# Tuning a minibinder against an AraC effector-binding domain

The target is an AraC effector-binding domain-containing protein from Bacteroidota.

Target sequence: MVIKSIPAIPVLFFTTRTTLKDIAKYVGTVAKQLYAVAAKQELLPTGPLQWVYWGADGKPDTVFTLEIALPIDGLPKEESLFLYKELPPFECAITLHHGAWEHLYETYDRVIGDIYANGKQLSGFCREKYIYMDFNHPANNLTEVQIGIK

Starting binder sequence: KKKSDDEEDLKRLEELVEKLAEKLSDNDDFDDGAIIVVVSFVRRFYFIYKWTNGGDVDDFFEFLEKFIDSI

The predicted pose of the binder on its target:
Amino acid sequence: MVIKSIPAIPVLFFTTRTTLKDIAKYVGTVAKQLYAVAAKQELLPTGPLQWVYWGADGKPDTVFTLEIALPIDGLPKEESLFLYKELPPFECAITLHHGAWEHLYETYDRVIGDIYANGKQLSGFCREKYIYMDFNHPANNLTEVQIGIK
Amino acid sequence: KKKSDDEEDLKRLEELVEKLAEKLSDNDDFDDGAIIVVVSFVRRFYFIYKWTNGGDVDDFFEFLEKFIDSI
């Protein structure tokens, strides 16, 4: 198990309170719009797009927070659909997932299992970094999974 | 919880996820990309629930059945 302390990251981001049913309604175009706004305002992406979520206890009726965040260099110059903040410092178990997103659950099962086996607890915060995406060959995807610990 | 119970639970999860994908595909509001996102999060949330609930996933399956029925 690899543990890292992630520093604060300035991001342009979208935030929503959602459930599993509604998640596709909000995120189908959000990533594309984030990059478009950053380009228009000459904000330089400094890292992969991230999905950040918390308040999901796994229960089906739980409304949780989802943020879709693009790391940037620079400050937004005008109002847009998106907000600006620093993602807070973050202690996590971290690993790379190579392959289709349909198999991310295997990585989650392994990493969460390792967290408990090492006497740690989940903080309830999770992040996914989409380092490489190939929609024609999803087996080539590379995703960094960060499961918050305490 | 026994390993055989975990294998049976995983089989049930796969059956329900397949039903969910079929229901979403029959719904004009969901394209293929949206289906992948929803199904992938359901699978991830199952394992978060499992580990935080001592391996007891019966309530998760009840929710998933209700979710499928609501589509």

Every structure and effect on binding described here is computed rather than measured.

## 1. F60Y+F63W

On binder helix 3, Phe60 rests against target Gly58 and Phe63 against target Pro60. Checked in silico, F60Y+F63W looks like a wash, so the starting design remains the parent, the best design so far.

Tyr60 additionally reaches target Pro60, and Trp63 adds target Lys59. This target loop seems to accommodate larger rings without rewarding them.

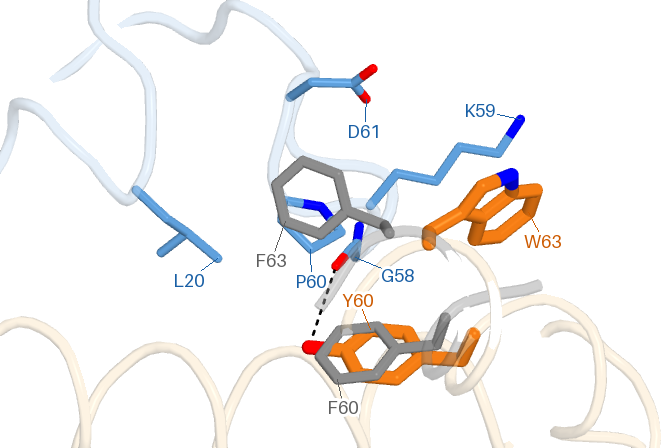
F60Y+F63W beside target Gly58, Lys59 and Pro60, with old side chains gray, new ones orange and target residues blue. These views use one predicted model apiece and draw its polar contacts as dashes; only those that persist from model to model count as bonds in the text.

## 2. R44F+F60H+F67H

Arg44, on binder helix 2, lies against target Leu104, Tyr105 and Tyr108 and forms a salt bridge with Glu128. On helix 3, Phe60 touches target Gly58, and Phe67 target Leu20 and Lys21. The predicted interaction with the target suffers greatly in this mutant, and the parent stays.

The binder cannot be placed reliably, so its contacts are unknown. A rigid ring may fit poorly where a flexible arginine lay, but the more polar histidines could also contribute.

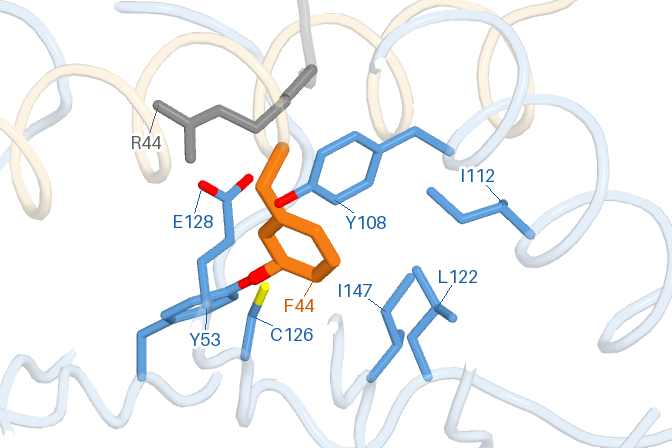
R44F among target Tyr53, Tyr108 and Glu128.

## 3. F41L+F45Y

On binder helix 2, Phe41 meets target Ile23, Trp51 and Tyr53, while Phe45 meets target Leu20, Tyr53, Ala56 and Phe64. F41L+F45Y yields a binder predicted to grip far less firmly than the parent, and it is dropped.

Leu41 touches only target Leu20, and Tyr45 loses target Ala56. Leucine probably cannot reach the aromatic residues on the target's strands, and tyrosine's hydroxyl may be costly to bury.

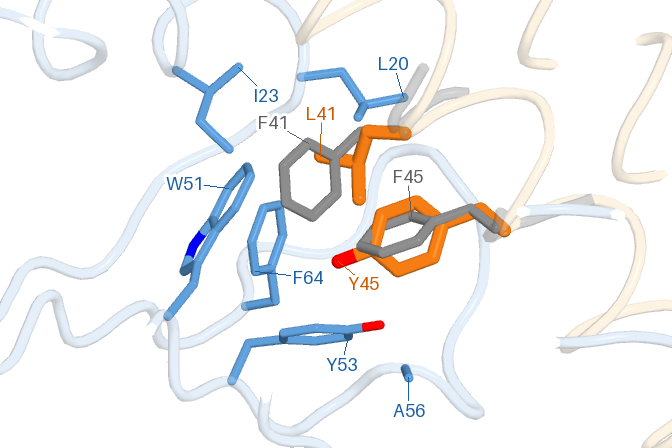
F41L+F45Y with target Leu20, Ile23, Trp51, Tyr53 and Phe64.

## 4. E14Y+F41L+V42M

Glu14, on binder helix 1, has no stable contact with the target. Phe41 sits against target Ile23, Trp51 and Tyr53, and its neighbor Val42 against target Leu20. This mutant's predicted affinity falls far below that of the parent, which is kept.

No dependable bound arrangement emerges. The recurrence of F41L suggests that the ring matters, although neither mutant tests it alone.

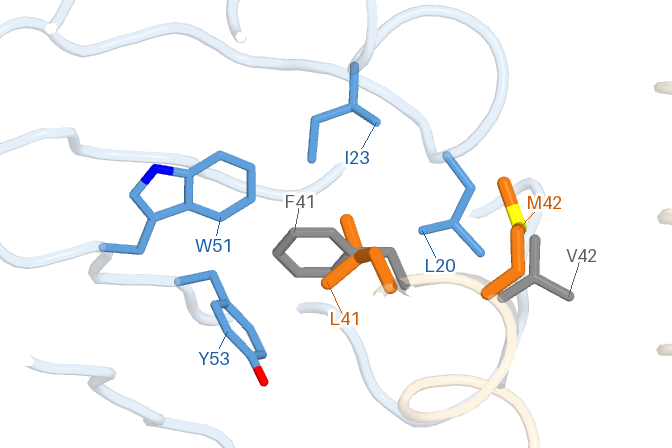
F41L+V42M near target Leu20, Ile23, Trp51 and Tyr53.

## 5. F47M

Phe47, on binder helix 2, leans on Tyr105 and Asp109 of a target helix. The modelled consequence of F47M is that binding improves greatly, and this mutant becomes the parent.

Met47 keeps the same partners, and binder Lys50 gains a salt bridge with target Asp109. A slim, flexible methionine plausibly fits this surface better than a ring, leaving room for the charges to pair.

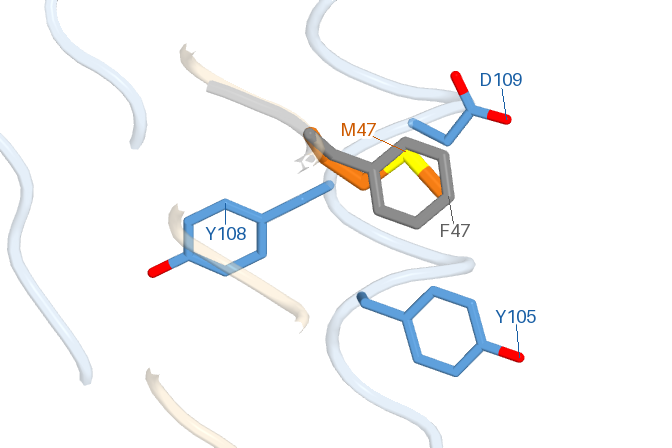
F47M against target Tyr105, Tyr108 and Asp109.

## 6. V42A+R44L

Binder Val42 touches target Leu20, while Arg44 runs along target Leu104, Tyr105 and Tyr108 and pairs with Glu128. The predicted binding outlook for V42A+R44L is strongly negative, so neither substitution is kept.

Ala42 only grazes target Leu20, and Leu44 contacts target Tyr53 and Tyr108 with no salt bridge. Binder Phe45 loses target Tyr53, Ile48 loses target Tyr108, and Lys50 loses its bridge. Either substitution may unsettle packing along the helix.

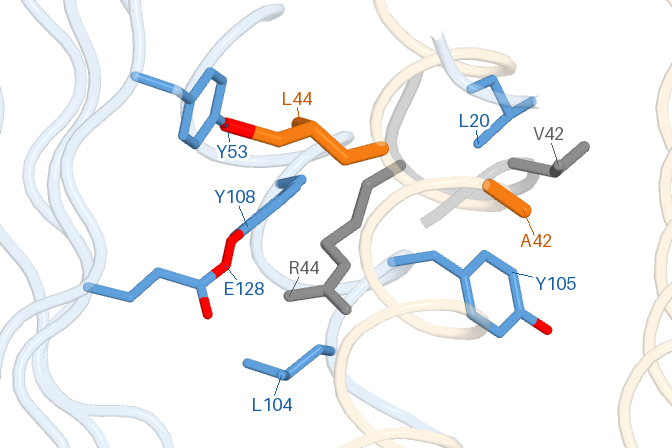
V42A+R44L with target Leu20, Tyr53, Tyr108 and Glu128.

## 7. S40T+I48Y

On binder helix 2, Ser40 contacts target Trp101 and Ile48 contacts target Tyr108. Tested in silico, S40T+I48Y looks like a downgrade, and the parent stands.

Thr40 adds target Glu102. Tyr48 leaves target Tyr108 for Ile112, Leu122 and Cys126, and hydrogen bonds to the Gly124 backbone. These contacts do not explain the decline, a reminder that touching more of the target need not mean fitting it better.

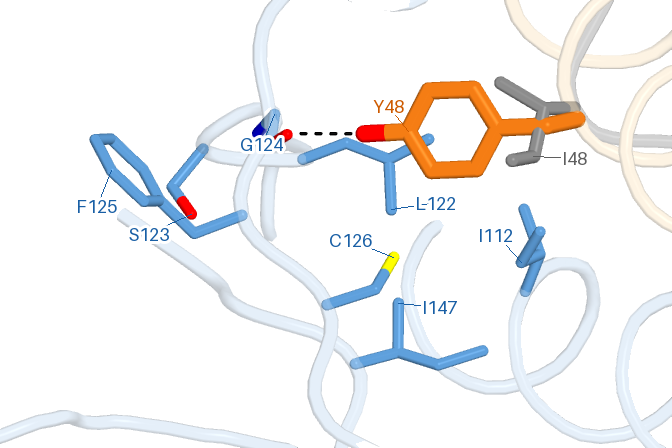
I48Y near target Ile112, Leu122, Gly124 and Cys126.

## 8. R44Y+K50H

Binder Arg44 and Lys50 form salt bridges with target Glu128 and Asp109, respectively. The modelled interaction between the target and R44Y+K50H suffers badly, and the mutant is set aside.

Its position on the target is uncertain. Tyrosine is neutral and histidine mostly so, which would remove both charge pairs, and a ring at position 44 may also be the wrong shape.

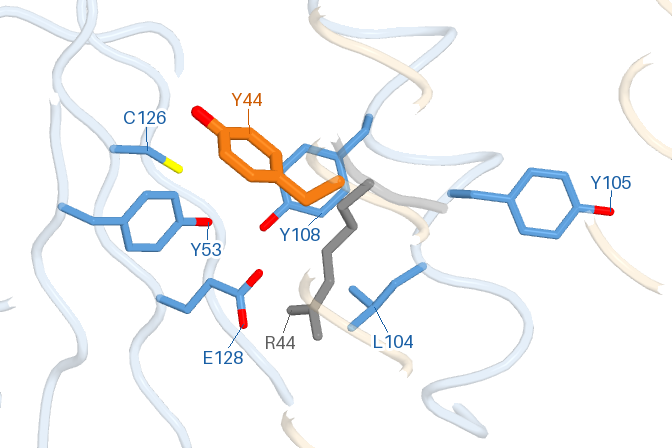
R44Y among target Leu104, Tyr105, Tyr108 and Glu128.

## 9. R44F+F60Y

Binder Arg44 pairs with target Glu128, and Phe60 covers target Gly58 and Pro60 in this parent. R44F+F60Y yields a binder expected to hold the target far less firmly, so the parent is unchanged.

There is no trustworthy complex to inspect. Since F60Y is tolerated in mutant 1, the aromatic ring at position 44 is the likelier cause.

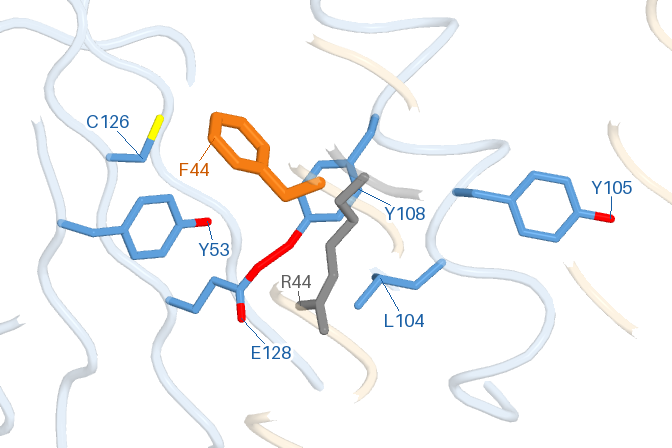
R44F beside target Tyr53, Tyr105, Tyr108 and Glu128.

## 10. R43Y+F67L

Arg43, on binder helix 2, lies against target Tyr105, and Phe67 against target Lys21. With R43Y+F67L, computed affinity decreases relative to the parent, which is retained.

Both new residues keep those partners, while binder Leu10 gains target Tyr105 and binder Val37 gains target Trp51. The contacts offer no clear reason for the loss.

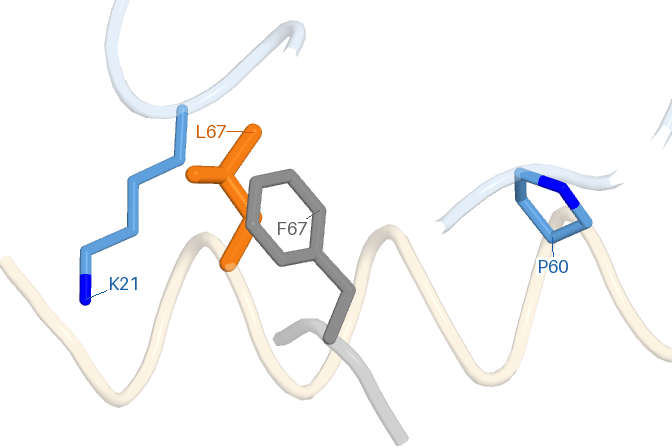
F67L next to target Lys21 and Pro60.

## 11. V42H+K50H

Binder Val42 rests on target Leu20, and Lys50 pairs with target Asp109. The predicted consequence of V42H+K50H is that binding worsens sharply, and neither substitution goes forward.

The binder finds no convincing placement. Histidine may be too bulky and polar beside target Leu20, and too weakly charged to replace lysine at Asp109.

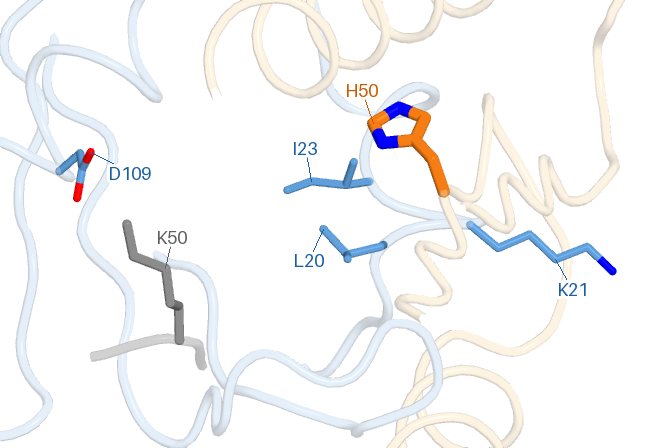
K50H, with the mutant overlaid on the parent's pose and target Leu20, Lys21, Ile23 and Asp109 drawn.

## 12. F30W+R44I+L64I

Phe30, in a binder loop, touches target Lys21, and Arg44 contacts target Leu104, Tyr105, Tyr108 and Glu128. Leu64, on binder helix 3, has no consistent target partner. The computed binding outlook is likely neutral, and the parent stays.

Trp30 shifts to target Ala24, and Ile64 remains unengaged. Ile44 loses the salt bridge but keeps target Leu104, Tyr105 and Tyr108, unlike Leu44 in mutant 6. Packing may therefore matter more than charge here, although a new hydrogen bond from binder Ser40 to the target's Trp101 backbone could mask a cost.

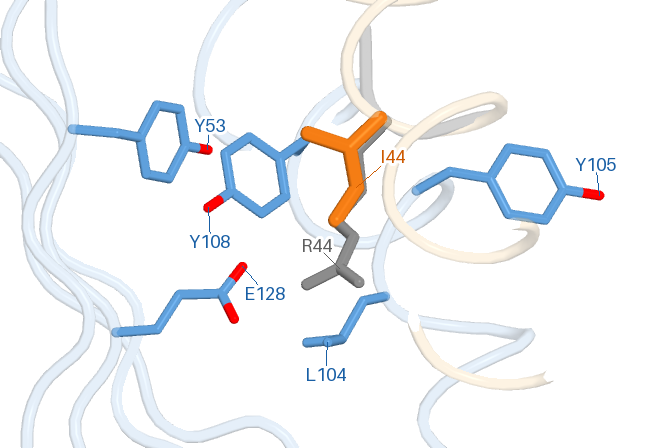
R44I with target Leu104, Tyr105, Tyr108 and Glu128.

## 13. V38I+K66R

Val38, on binder helix 2, only brushes target Leu20, Ile23 and Ala24, and Lys66 on helix 3 makes no lasting target contact. Checked in silico, V38I+K66R looks like an upgrade and becomes the parent.

Ile38 settles against target Ala24, and binder Ile71 gains target Lys21. Arg66 has no steady partner, so isoleucine's extra carbon filling a gap is the simpler explanation, though the substitutions are not tested separately.

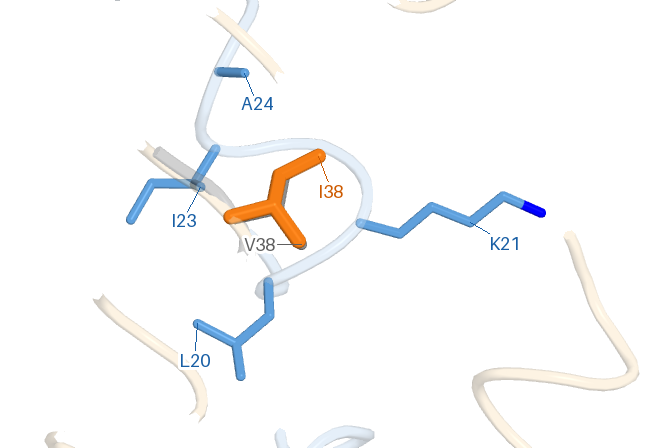
V38I facing target Leu20, Ile23 and Ala24.

## 14. W51H+F63S+F67L

Binder Trp51, on helix 2, hydrogen bonds to target Asp109 and covers Ile112, Gly113 and Tyr116. Binder Phe63 touches target Lys59 and Pro60, and Phe67 target Leu20, Lys21 and Pro60. The predicted interaction benefits from W51H+F63S+F67L, making this mutant the parent.

His51 hydrogen bonds to both the side chain and backbone of target Asp109 while retaining Ile112 and Tyr116. Ser63 keeps its predecessor's partners and hydrogen bonds to the side chain and backbone of target Asp61. Leu67 retains target Lys21 and Pro60. Binder Arg66 now forms a salt bridge with target Asp61, and Ser70 a hydrogen bond with target Lys21.

Smaller side chains may let helix 3 settle near these polar partners, but the credit belongs to the set. F67L also appears in mutant 10, with the opposite outcome.

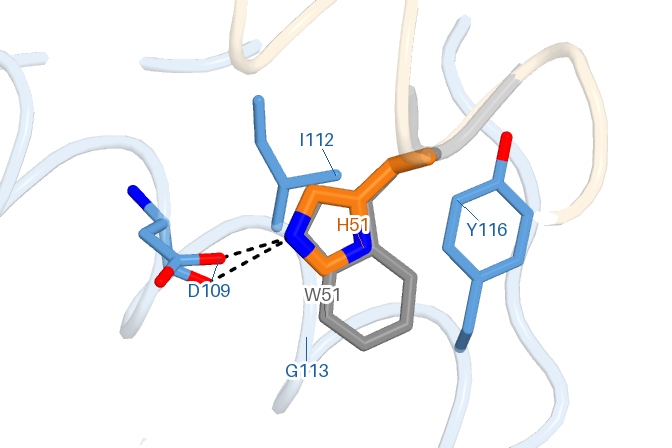
W51H beside target Asp109, Ile112, Gly113 and Tyr116.

## 15. I36L

Ile36, on binder helix 2, skims target Trp101 and Glu102. I36L yields a binder predicted to grip about as firmly as the parent, and it is not adopted.

Leu36 is equally peripheral, although binder Thr52 picks up target Leu122. Exchanging similar side chains at the rim probably changes little.

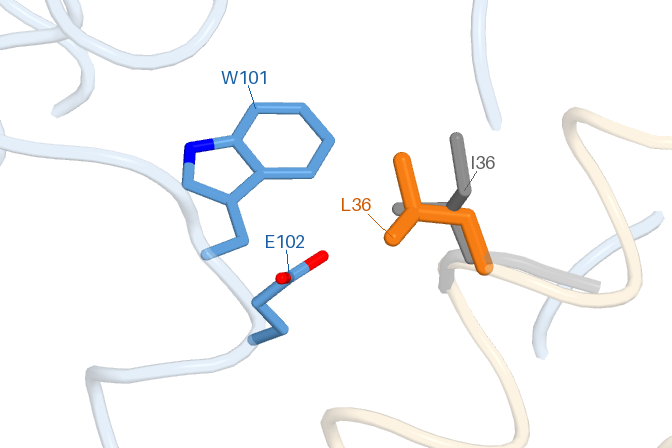
I36L near target Trp101 and Glu102.

## 16. H51Y+L67R

Binder His51 hydrogen bonds to target Asp109 and touches Ile112 and Tyr116, while Leu67 contacts target Lys21 and Pro60. With H51Y+L67R, predicted affinity decreases, and the parent is kept.

Tyr51 preserves the hydrogen bonds and adds target Gly113. Arg67 loses target Pro60, and binder Ser70 and Ile71 both release target Lys21. Repulsion between Arg67 and that lysine is a plausible cause, though Tyr51 may contribute.

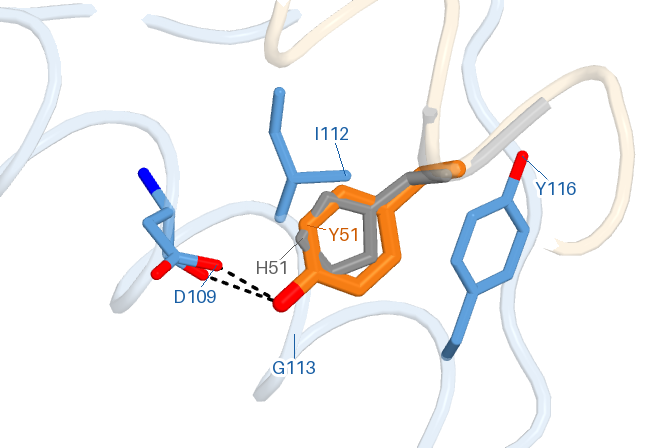
H51Y against target Asp109, Ile112, Gly113 and Tyr116.

## The resulting design

Mutant 14 is the best overall. It carries V38I+F47M+W51H+F63S+K66R+F67L, has a confidently modelled interface, and is predicted to bind far better than the starting design.

Final sequence: KKKSDDEEDLKRLEELVEKLAEKLSDNDDFDDGAIIVIVSFVRRFYMIYKHTNGGDVDDFFESLERLIDSI

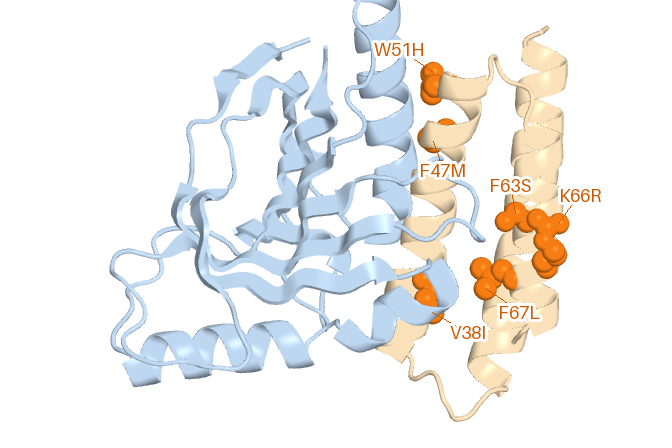
The whole final complex, with the target pale blue, the binder pale orange and side chains that differ from the start as orange spheres.

## What this target wants from a binder

The predictions favor a hydrophobic core on binder helix 2: Phe41 and Phe45 against the target's aromatic strand residues, Val42 on target Leu20, Ile38 on target Ala24 and Ile48 on target Tyr108. Binder position 44 appears to need a nonaromatic side chain that lies along target Leu104, Tyr105 and Tyr108. Arginine does so while pairing with Glu128, and isoleucine is tolerated in one combination.

Around that core, they favor flexible Met47, the clearest individual gain, and polar partners for the target's charges: binder Lys50 and His51 for Asp109, Ser63 and Arg66 for Asp61, and Ser70 for Lys21.

They disfavor mutants with rings at binder positions 44 or 48, leucine at 41, replacements for Val42, histidine at 50, or arginine at 67 beside target Lys21. Each of these warnings comes from combined substitutions, so its individual weight is uncertain.